Target, a Pseudomonas phage tail assembly protein: MTQVTGNNETTPLPSWIVLTDSGAIITLKYPVEINTVKVDKVTMRAPCVRDTRAAAAAANGSPEAHELHLFCSLIEAGRDDLDQMKQRDYRRLQEGYFRLVEEDEL

Starting binder, a nanobody: EVQLVESGGGLVQPGRSLTLSCAASGFDSIYYLTGWYRQAPGKQRELVAAIVFTFPYYADSVKGRFTISRDNAKNSIYLQMNSLRPEDTALYYCAAKDIYGGSGRYWGQGTQVTVSS

Computed backbone of the complex, before any changes:
Amino acid sequence: MTQVTGNNETTPLPSWIVLTDSGAIITLKYPVEINTVKVDKVTMRAPCVRDTRAAAAAANGSPEAHELHLFCSLIEAGRDDLDQMKQRDYRRLQEGYFRLVEEDEL
Amino acid sequence: EVQLVESGGGLVQPGRSLTLSCAASGFDSIYYLTGWYRQAPGKQRELVAAIVFTFPYYADSVKGRFTISRDNAKNSIYLQMNSLRPEDTALYYCAAKDIYGGSGRYWGQGTQVTVSS
């Protein structure tokens, strides 16, 4: 796996995220059931334009719904799986997403 | 026409506060990753704070002191800067990035913040 260290970063990567060729592996503080399997890590795909547009279409103008639909798609989880996640770990998903979309060149 | 116009910069003493404002026009900021970057003389431009969907992100150097917010009715983005330090001295830029399919980033002209005795 290639280390992604040249992403014009303004902040170092947290210890709980590993960038991959296709997204990120995010370690959870509190294991959770995803698709009925208890996990302490989730894989988030790097969003493509199709992912973002599909989530936006499902959200009907709500930023909260947009985020939820997109994250469910990117980590391949159900709504209830995300709803059970501790807020501390859900924040890790948000930061992981941010790292996947902000690393574009200026 | 897409525009980002910053205001609120100035000269302040260490420990004081400022609020920066960024008025957006020509696009609806709720569909963008929007935020504040800063550049001190001789340094690279760095992210200070951003907001996408409903959540904020902060550089470690400002976490706990700065707060980003968005007023959707005014299509405006704010940066509340508390407990300012001399190292916060920089030209502050508002920026917006389309996350729906565009690859471009729009920039304001910047507003100067100087923290000095």

The site is mostly helical. Target L70, F71, Y97 and F98 offer hydrophobic surface among polar residues such as R53, H66, E67, Q94 and E102. Numbering runs sequentially along each chain and follows no antibody scheme.

All structures and binding effects here are computed predictions, and none has been measured. Each variant is compared with the parent, the best design so far, which at first is the starting binder. Replacements are always in the binder.

## Variant 1

Problem: Is the effect of F53->N with F55->M on affinity positive, negative, or null?

Solution: Negative, by prediction. In the parent's CDR2, F53 lies against target H66, E67, L70 and Y97, and F55 against target E67 and Q94. The variant cannot be placed reliably. Losing the rings plausibly costs packing, but the replacements cannot be judged separately.

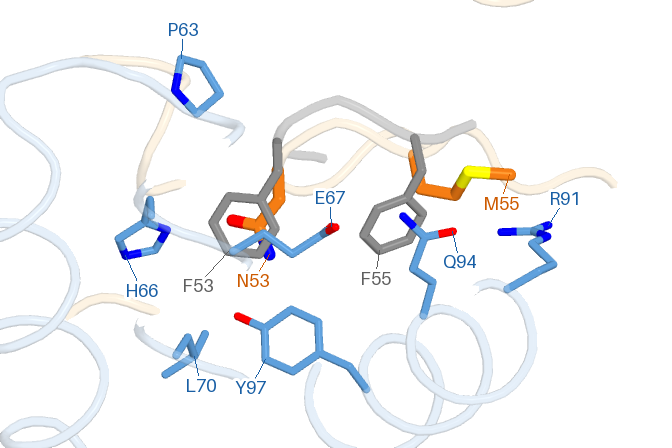
F53->N and F55->M near target H66, E67, Q94 and Y97, with old side chains gray, new ones orange and target residues blue. Dashes in these pictures mark polar contacts in a single prediction; the text follows the consensus of the predictions, so the two can differ.

## Variant 2

Problem: Could you help me understand how F53->V affects recognition of the target?

Solution: Predicted recognition suffers. No dependable structure emerges, but valine is probably too short to cover target H66, E67, L70 and Y97 as phenylalanine does.

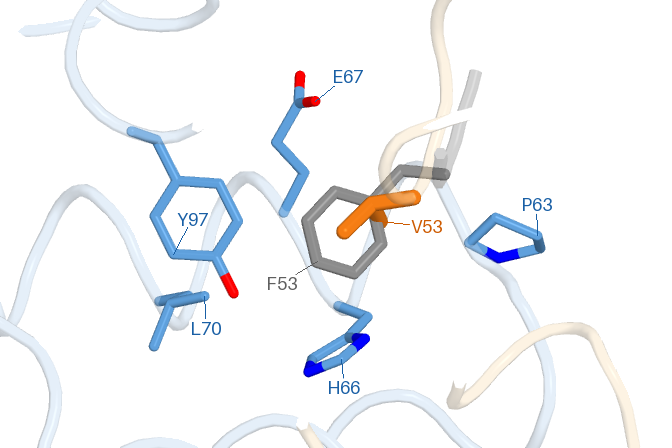
F53->V beside target H66, E67, L70 and Y97.

## Variant 3

Problem: Would you rate Y57->F as positive, negative, or null for affinity?

Solution: Null, most likely, in the model, so the parent stays. Without its hydroxyl, this CDR2 ring loses a hydrogen bond to target R99, but still meets target E95 and F98 and adds Q94. That bond appears dispensable.

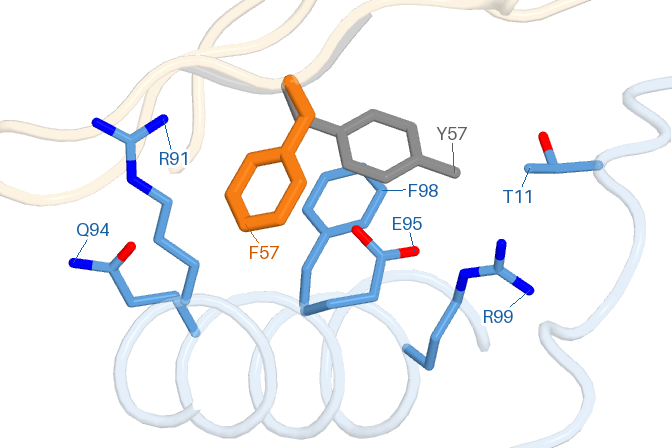
Y57->F among target Q94, E95, F98 and R99.

## Variant 4

Problem: Does V52->S render the binder less effective?

Solution: Yes, it is predicted to be far less effective. V52 in CDR2 rests against target Y97, and with serine the binding geometry is uncertain. A small polar group presumably makes a poor partner for that aromatic ring.

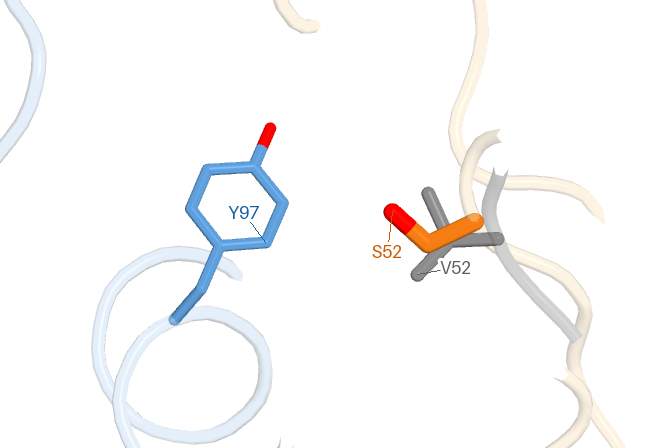
V52->S next to target Y97.

## Variant 5

Problem: Suppose F53->Y is introduced. What happens to binding?

Solution: Little change is expected, and the parent is kept. Tyrosine preserves the contacts with target H66, E67, L70 and Y97 and adds a hydrogen bond to Y97. The bond may only repay the cost of taking the hydroxyl out of water.

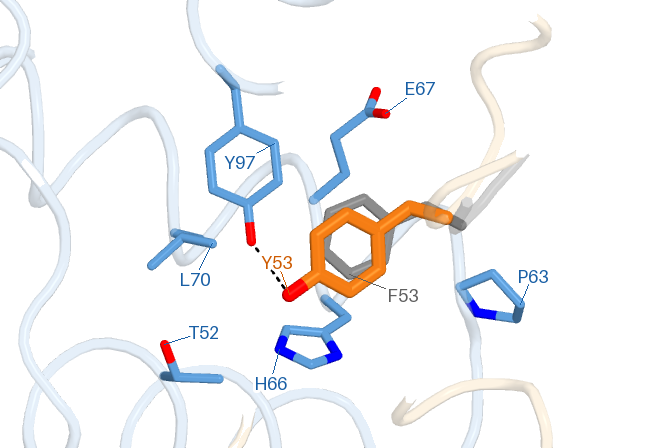
F53->Y with target H66, E67, L70 and Y97.

## Variant 6

Problem: If I introduce F53->K and K97->I, does binding go down?

Solution: Yes, predicted binding drops sharply. Lysine puts a charge where F53 meets target L70 and Y97, while isoleucine replaces a CDR3 lysine that only grazes target V101 and E102. Burying a charge could be costly, but the variant has no trustworthy pose, and either replacement may contribute.

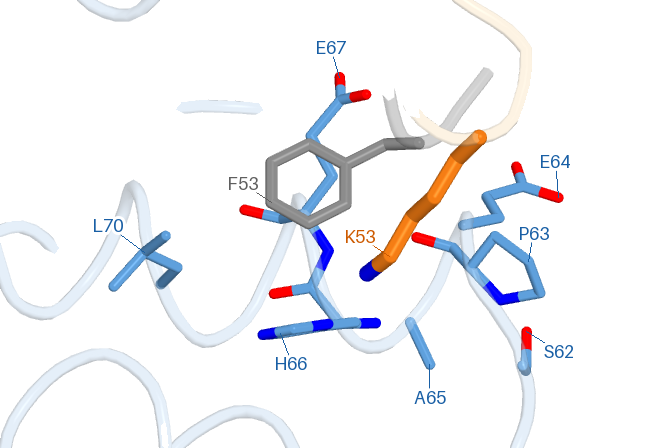
F53->K, laid onto the parent's pose, near target H66, E67 and L70.

## Variant 7

Problem: Is the effect of F55->H with P56->Q positive, negative, or null?

Solution: Null, as computed, so neither is kept. H55 gives up target E67 but stays against target Q94 and hydrogen-bonds to it. Q56 loses proline's backbone hydrogen bond to target R91. Elsewhere, binder L33 reaches target E102 and binder Y100 reaches target T52, so gains may offset losses.

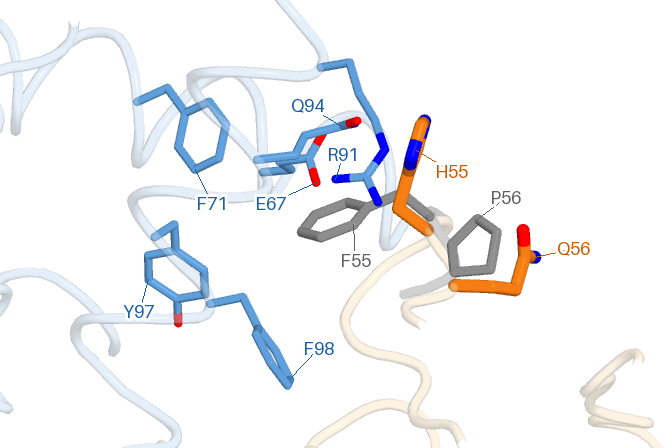
F55->H and P56->Q near target E67, R91 and Q94.

## Variant 8

Problem: How do F53->L and Y57->V together affect recognition?

Solution: Predicted recognition improves, and this variant becomes the parent. L53 keeps target E67 and Y97 and trades H66 and L70 for F71. V57 retains only target F98. Binder V52 also reaches F98 as binder A50 leaves it, and binder T54 gains a backbone hydrogen bond to target E67. The smaller side chains may let CDR2 settle better, though neither can be credited alone.

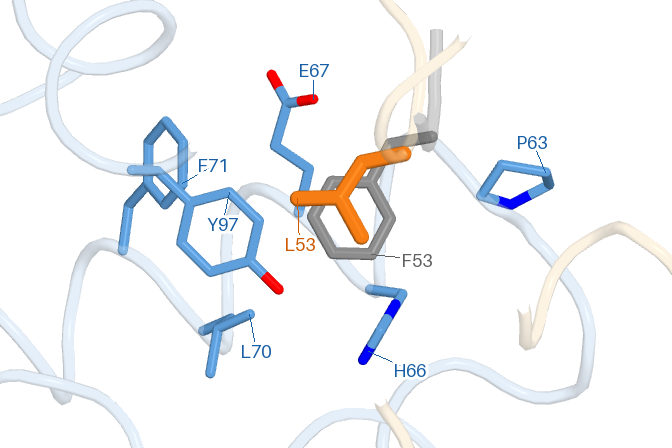
F53->L among target H66, E67, L70, F71 and Y97.

## Variant 9

Problem: How does P56->K rate for affinity: positive, negative, or null?

Solution: Most likely null, by prediction, and the parent stands. Lysine keeps the hydrogen bond to target R91, which uses the binder's backbone and so need not depend on proline. Binder Y100 meanwhile leaves target H66 for R53.

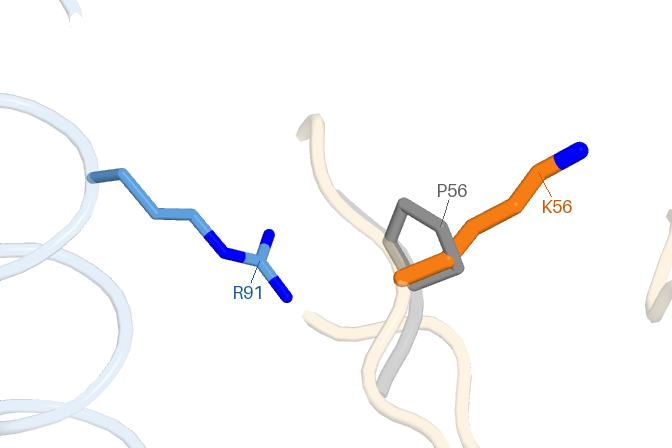
P56->K beside target R91.

## Variant 10

Problem: Does T54->Y make the binder less effective?

Solution: Yes, far less effective in the model. T54 in CDR2 fits against target P63, E64 and E67, hydrogen-bonding to E67 through both backbone and side chain. The variant finds no convincing placement, which suggests that tyrosine is too bulky for this snug polar spot.

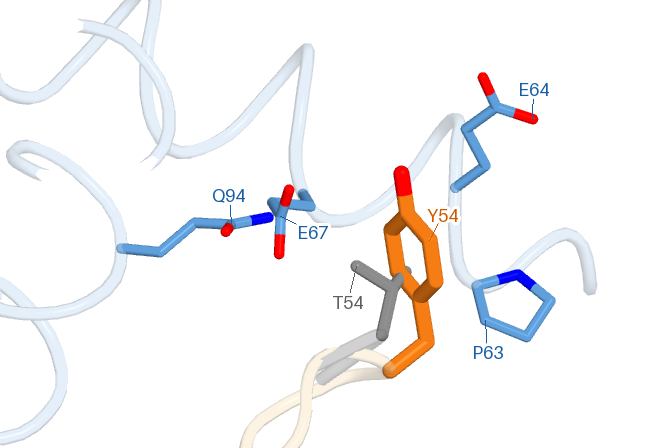
T54->Y near target P63, E64 and E67.

## Variant 11

Problem: Suppose L33->N and L53->Y are introduced. What becomes of binding?

Solution: It is expected to weaken. L33 in CDR1 leans on target F98 and E102, whereas asparagine only brushes E102. Y53 trades target F71 for H66 and L70. Binder Y37 loses its hydrogen bond to target E102, and binder T54 its backbone bond to target E67. Lost hydrophobic contact and a shifted CDR2 could both matter.

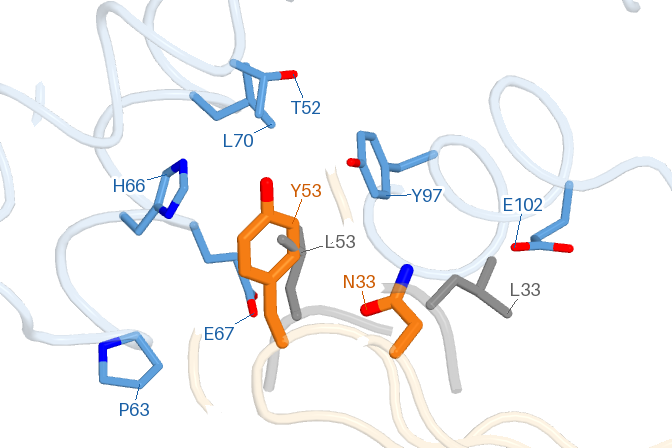
L53->Y and L33->N with target H66, E67, L70, Y97 and E102.

## Variant 12

Problem: So if I introduce F55->W and Y100->N, does binding go down?

Solution: Yes, computed binding falls steeply. In the parent, F55 contacts target E67 and Q94, while Y100 in CDR3 covers target T52, A56 and H66 and hydrogen-bonds to H66. Tryptophan may crowd its site, or asparagine may cover too little; the modelled complex is too uncertain to say.

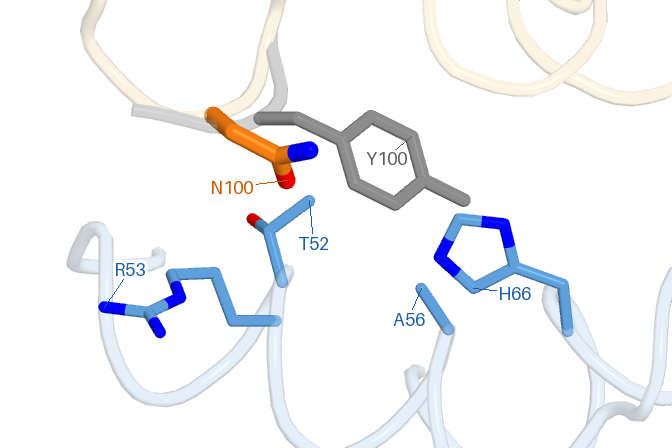
Y100->N near target T52, R53, A56 and H66.

## Variant 13

Problem: Is the effect of V57->N with G101->T on affinity positive, negative, or null?

Solution: Positive, by prediction, and both pass into the new parent. N57 touches target F98 as valine does, and T101 in CDR3 only skims target V49 and R53. Binder I30, A50 and L53 gain target P63, F98 and H66 respectively, while binder V52 loses F98 and binder Y100 loses H66. These mixed shifts do not clearly explain the gain.

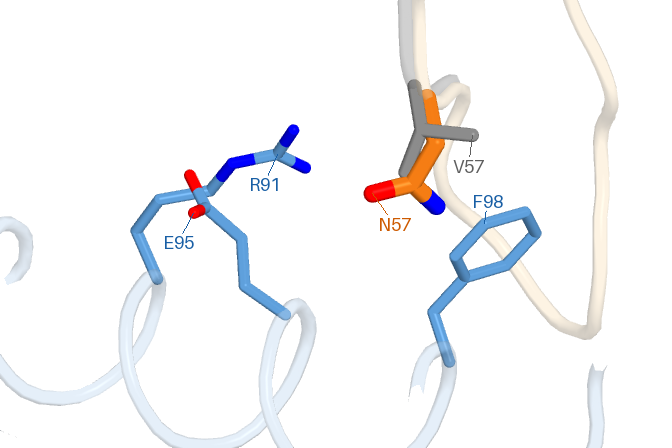
V57->N beside target R91, E95 and F98.

## Variant 14

Problem: Can you help me see what L53->I does to recognition?

Solution: Modelled recognition suffers badly. Isoleucine keeps target H66, E67 and Y97 but exchanges F71 for P63. Target E67 loses both the backbone bond from binder T54 and its contact with binder F55. Branching next to the backbone, a feature shared with valine, may disturb the loop's fit.

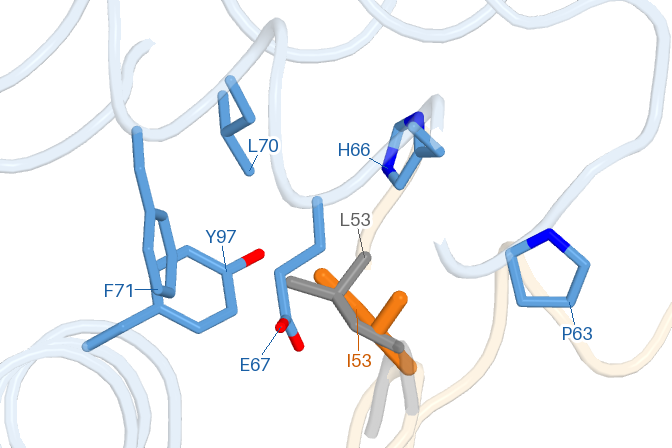
L53->I among target P63, H66, E67, F71 and Y97.

## Variant 15

Problem: Would you rate F55->H alone as positive, negative, or null?

Solution: Strongly negative, the prediction says. F55 now spans target E67, Q94 and Y97, whereas histidine meets R91 and Q94. The smaller, more polar ring seems unable to fill the same space. Its tolerance in variant 7 comes with P56->Q and an earlier parent whose F55 lacks the Y97 contact, so context probably matters.

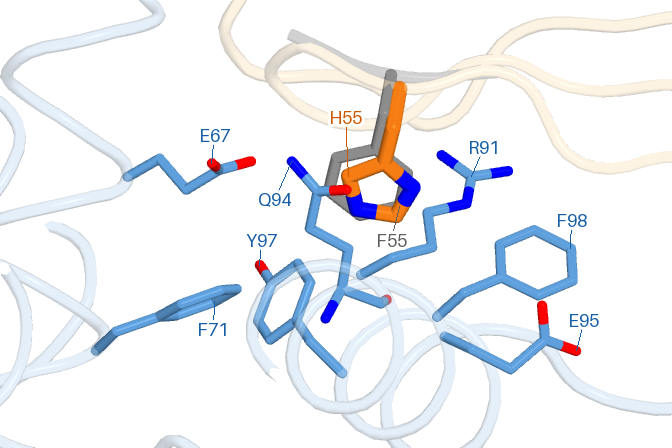
F55->H with target E67, R91, Q94 and Y97.

## Variant 16

Problem: Does P56->L leave the binder less effective?

Solution: Yes, less effective, as modelled. Leucine makes no lasting target contact, the backbone bond to target R91 disappears, and binder F55 loses target E67. Since variant 7 also loses that bond without a net penalty, a wider change in loop shape may be involved.

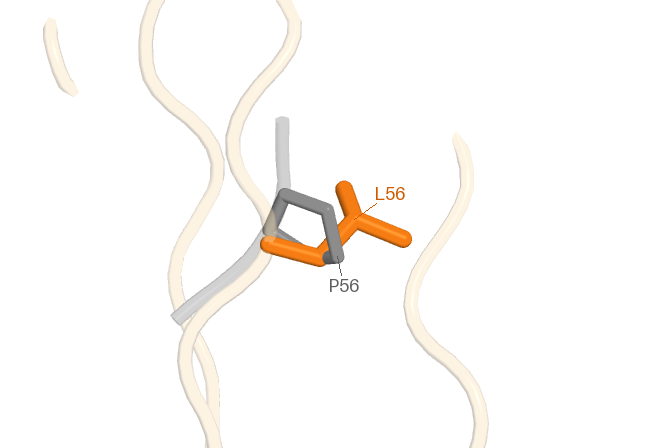
P56->L, with no target residue close enough to be drawn.

## Variant 17

Problem: Suppose Y100->M is introduced. How does binding respond?

Solution: It is predicted to improve, making this the parent. Methionine keeps tyrosine's contacts with target R53 and A56 and adds T52, which binder I99 releases. A flexible hydrophobic chain may follow this helix better than a rigid ring.

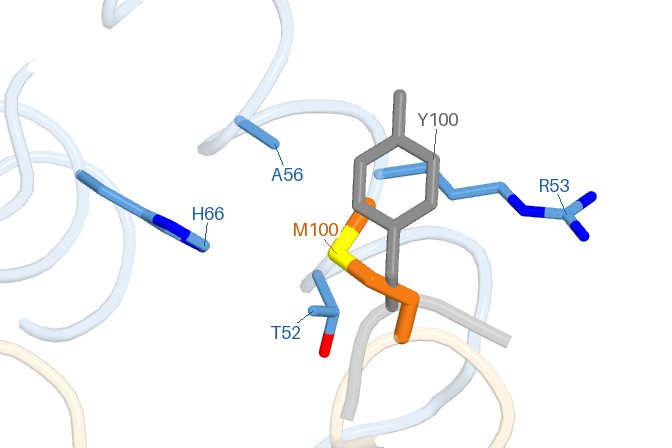
Y100->M beside target T52, R53 and A56.

## Variant 18

Problem: If I introduce I30->H and K97->H, does binding go down?

Solution: Yes, predicted binding drops. In CDR1, H30 keeps target P63, loses G61 and gains contact and a hydrogen bond with H66. H97 loses lysine's hydrogen bond to the backbone of target V101, perhaps for lack of reach. That loss may outweigh the gain, though neither replacement is tested alone.

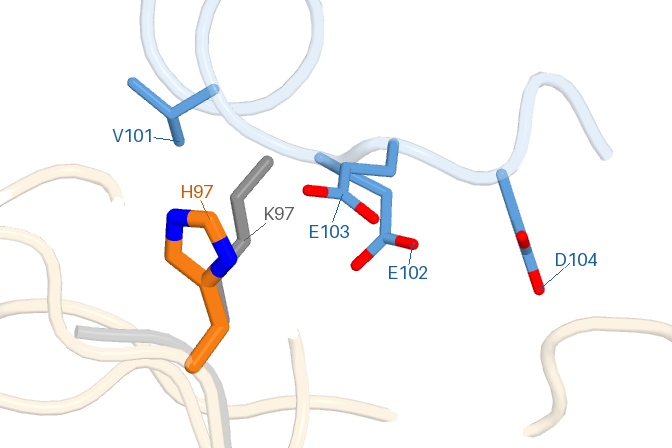
K97->H near target V101, E102, E103 and D104.

## Variant 19

Problem: Is the effect of L33->H on affinity positive, negative, or null?

Solution: Negative, by a large computed margin. Leucine nestles against target F98, V101 and E102, while histidine meets Y97 instead. Binder L47 and A50 both lose target F98, and binder Y37 moves its hydrogen bond from target E102 to D104. The polar ring apparently disrupts the hydrophobic cluster around F98.

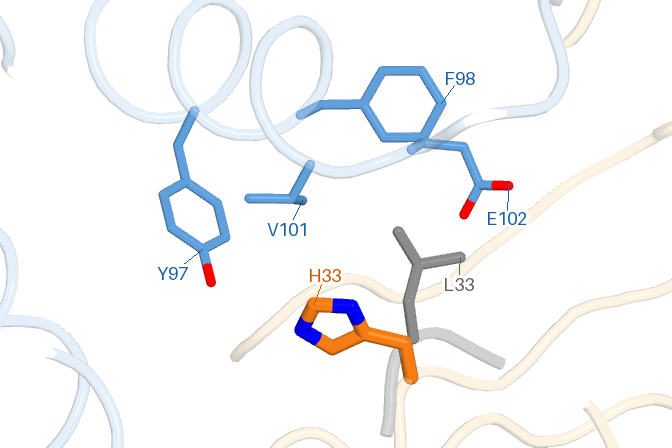
L33->H among target Y97, F98, V101 and E102.

## The resulting design

Variant 17 is the best overall and is predicted to bind far better than the start. It carries F53->L, Y57->N (by way of valine), Y100->M and G101->T.

Its sequence: EVQLVESGGGLVQPGRSLTLSCAASGFDSIYYLTGWYRQAPGKQRELVAAIVLTFPNYADSVKGRFTISRDNAKNSIYLQMNSLRPEDTALYYCAAKDIMTGSGRYWGQGTQVTVSS

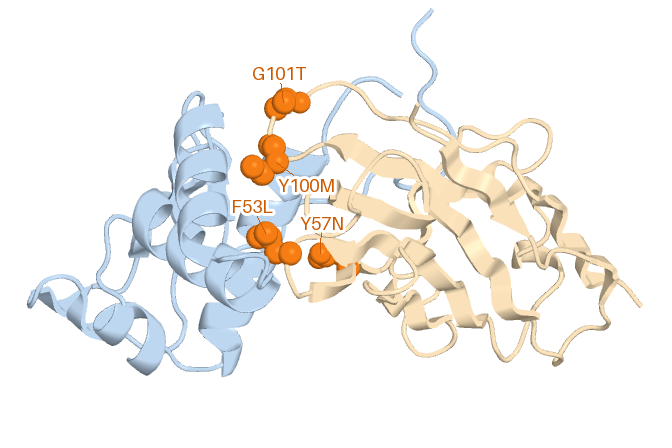
The whole final complex, with the target pale blue, the binder pale orange and side chains that differ from the start as orange spheres.

## What this target wants

The predictions favor a closely fitted CDR2 against target E67 and Y97: hydrophobic valine at binder position 52, leucine at 53, a small hydrogen-bonding threonine at 54 and phenylalanine at 55. Position 53 also accommodates phenylalanine or tyrosine in the starting context. Position 56 accepts proline or lysine, both keeping the backbone bond to target R91, and 57 needs no aromatic ring.

Around target F98, they favor nonpolar side chains at binder positions 33, 47 and 50. Binder Y37, K97 and R105 border that patch with hydrogen bonds or salt bridges to target V101, E102 and D104. At binder position 100, methionine suits the surface of target T52, R53 and A56.

The single replacements to avoid, by prediction, are histidine at 33, serine at 52, valine or isoleucine at 53, tyrosine at 54, leucine at 56, and histidine at 55 once that position reaches target Y97. Asparagine or lysine at 53 and asparagine at 33 or 100 are also suspect, though seen only in pairs. Overall, shape and hydrophobic fit appear to count for more than an added hydrogen bond.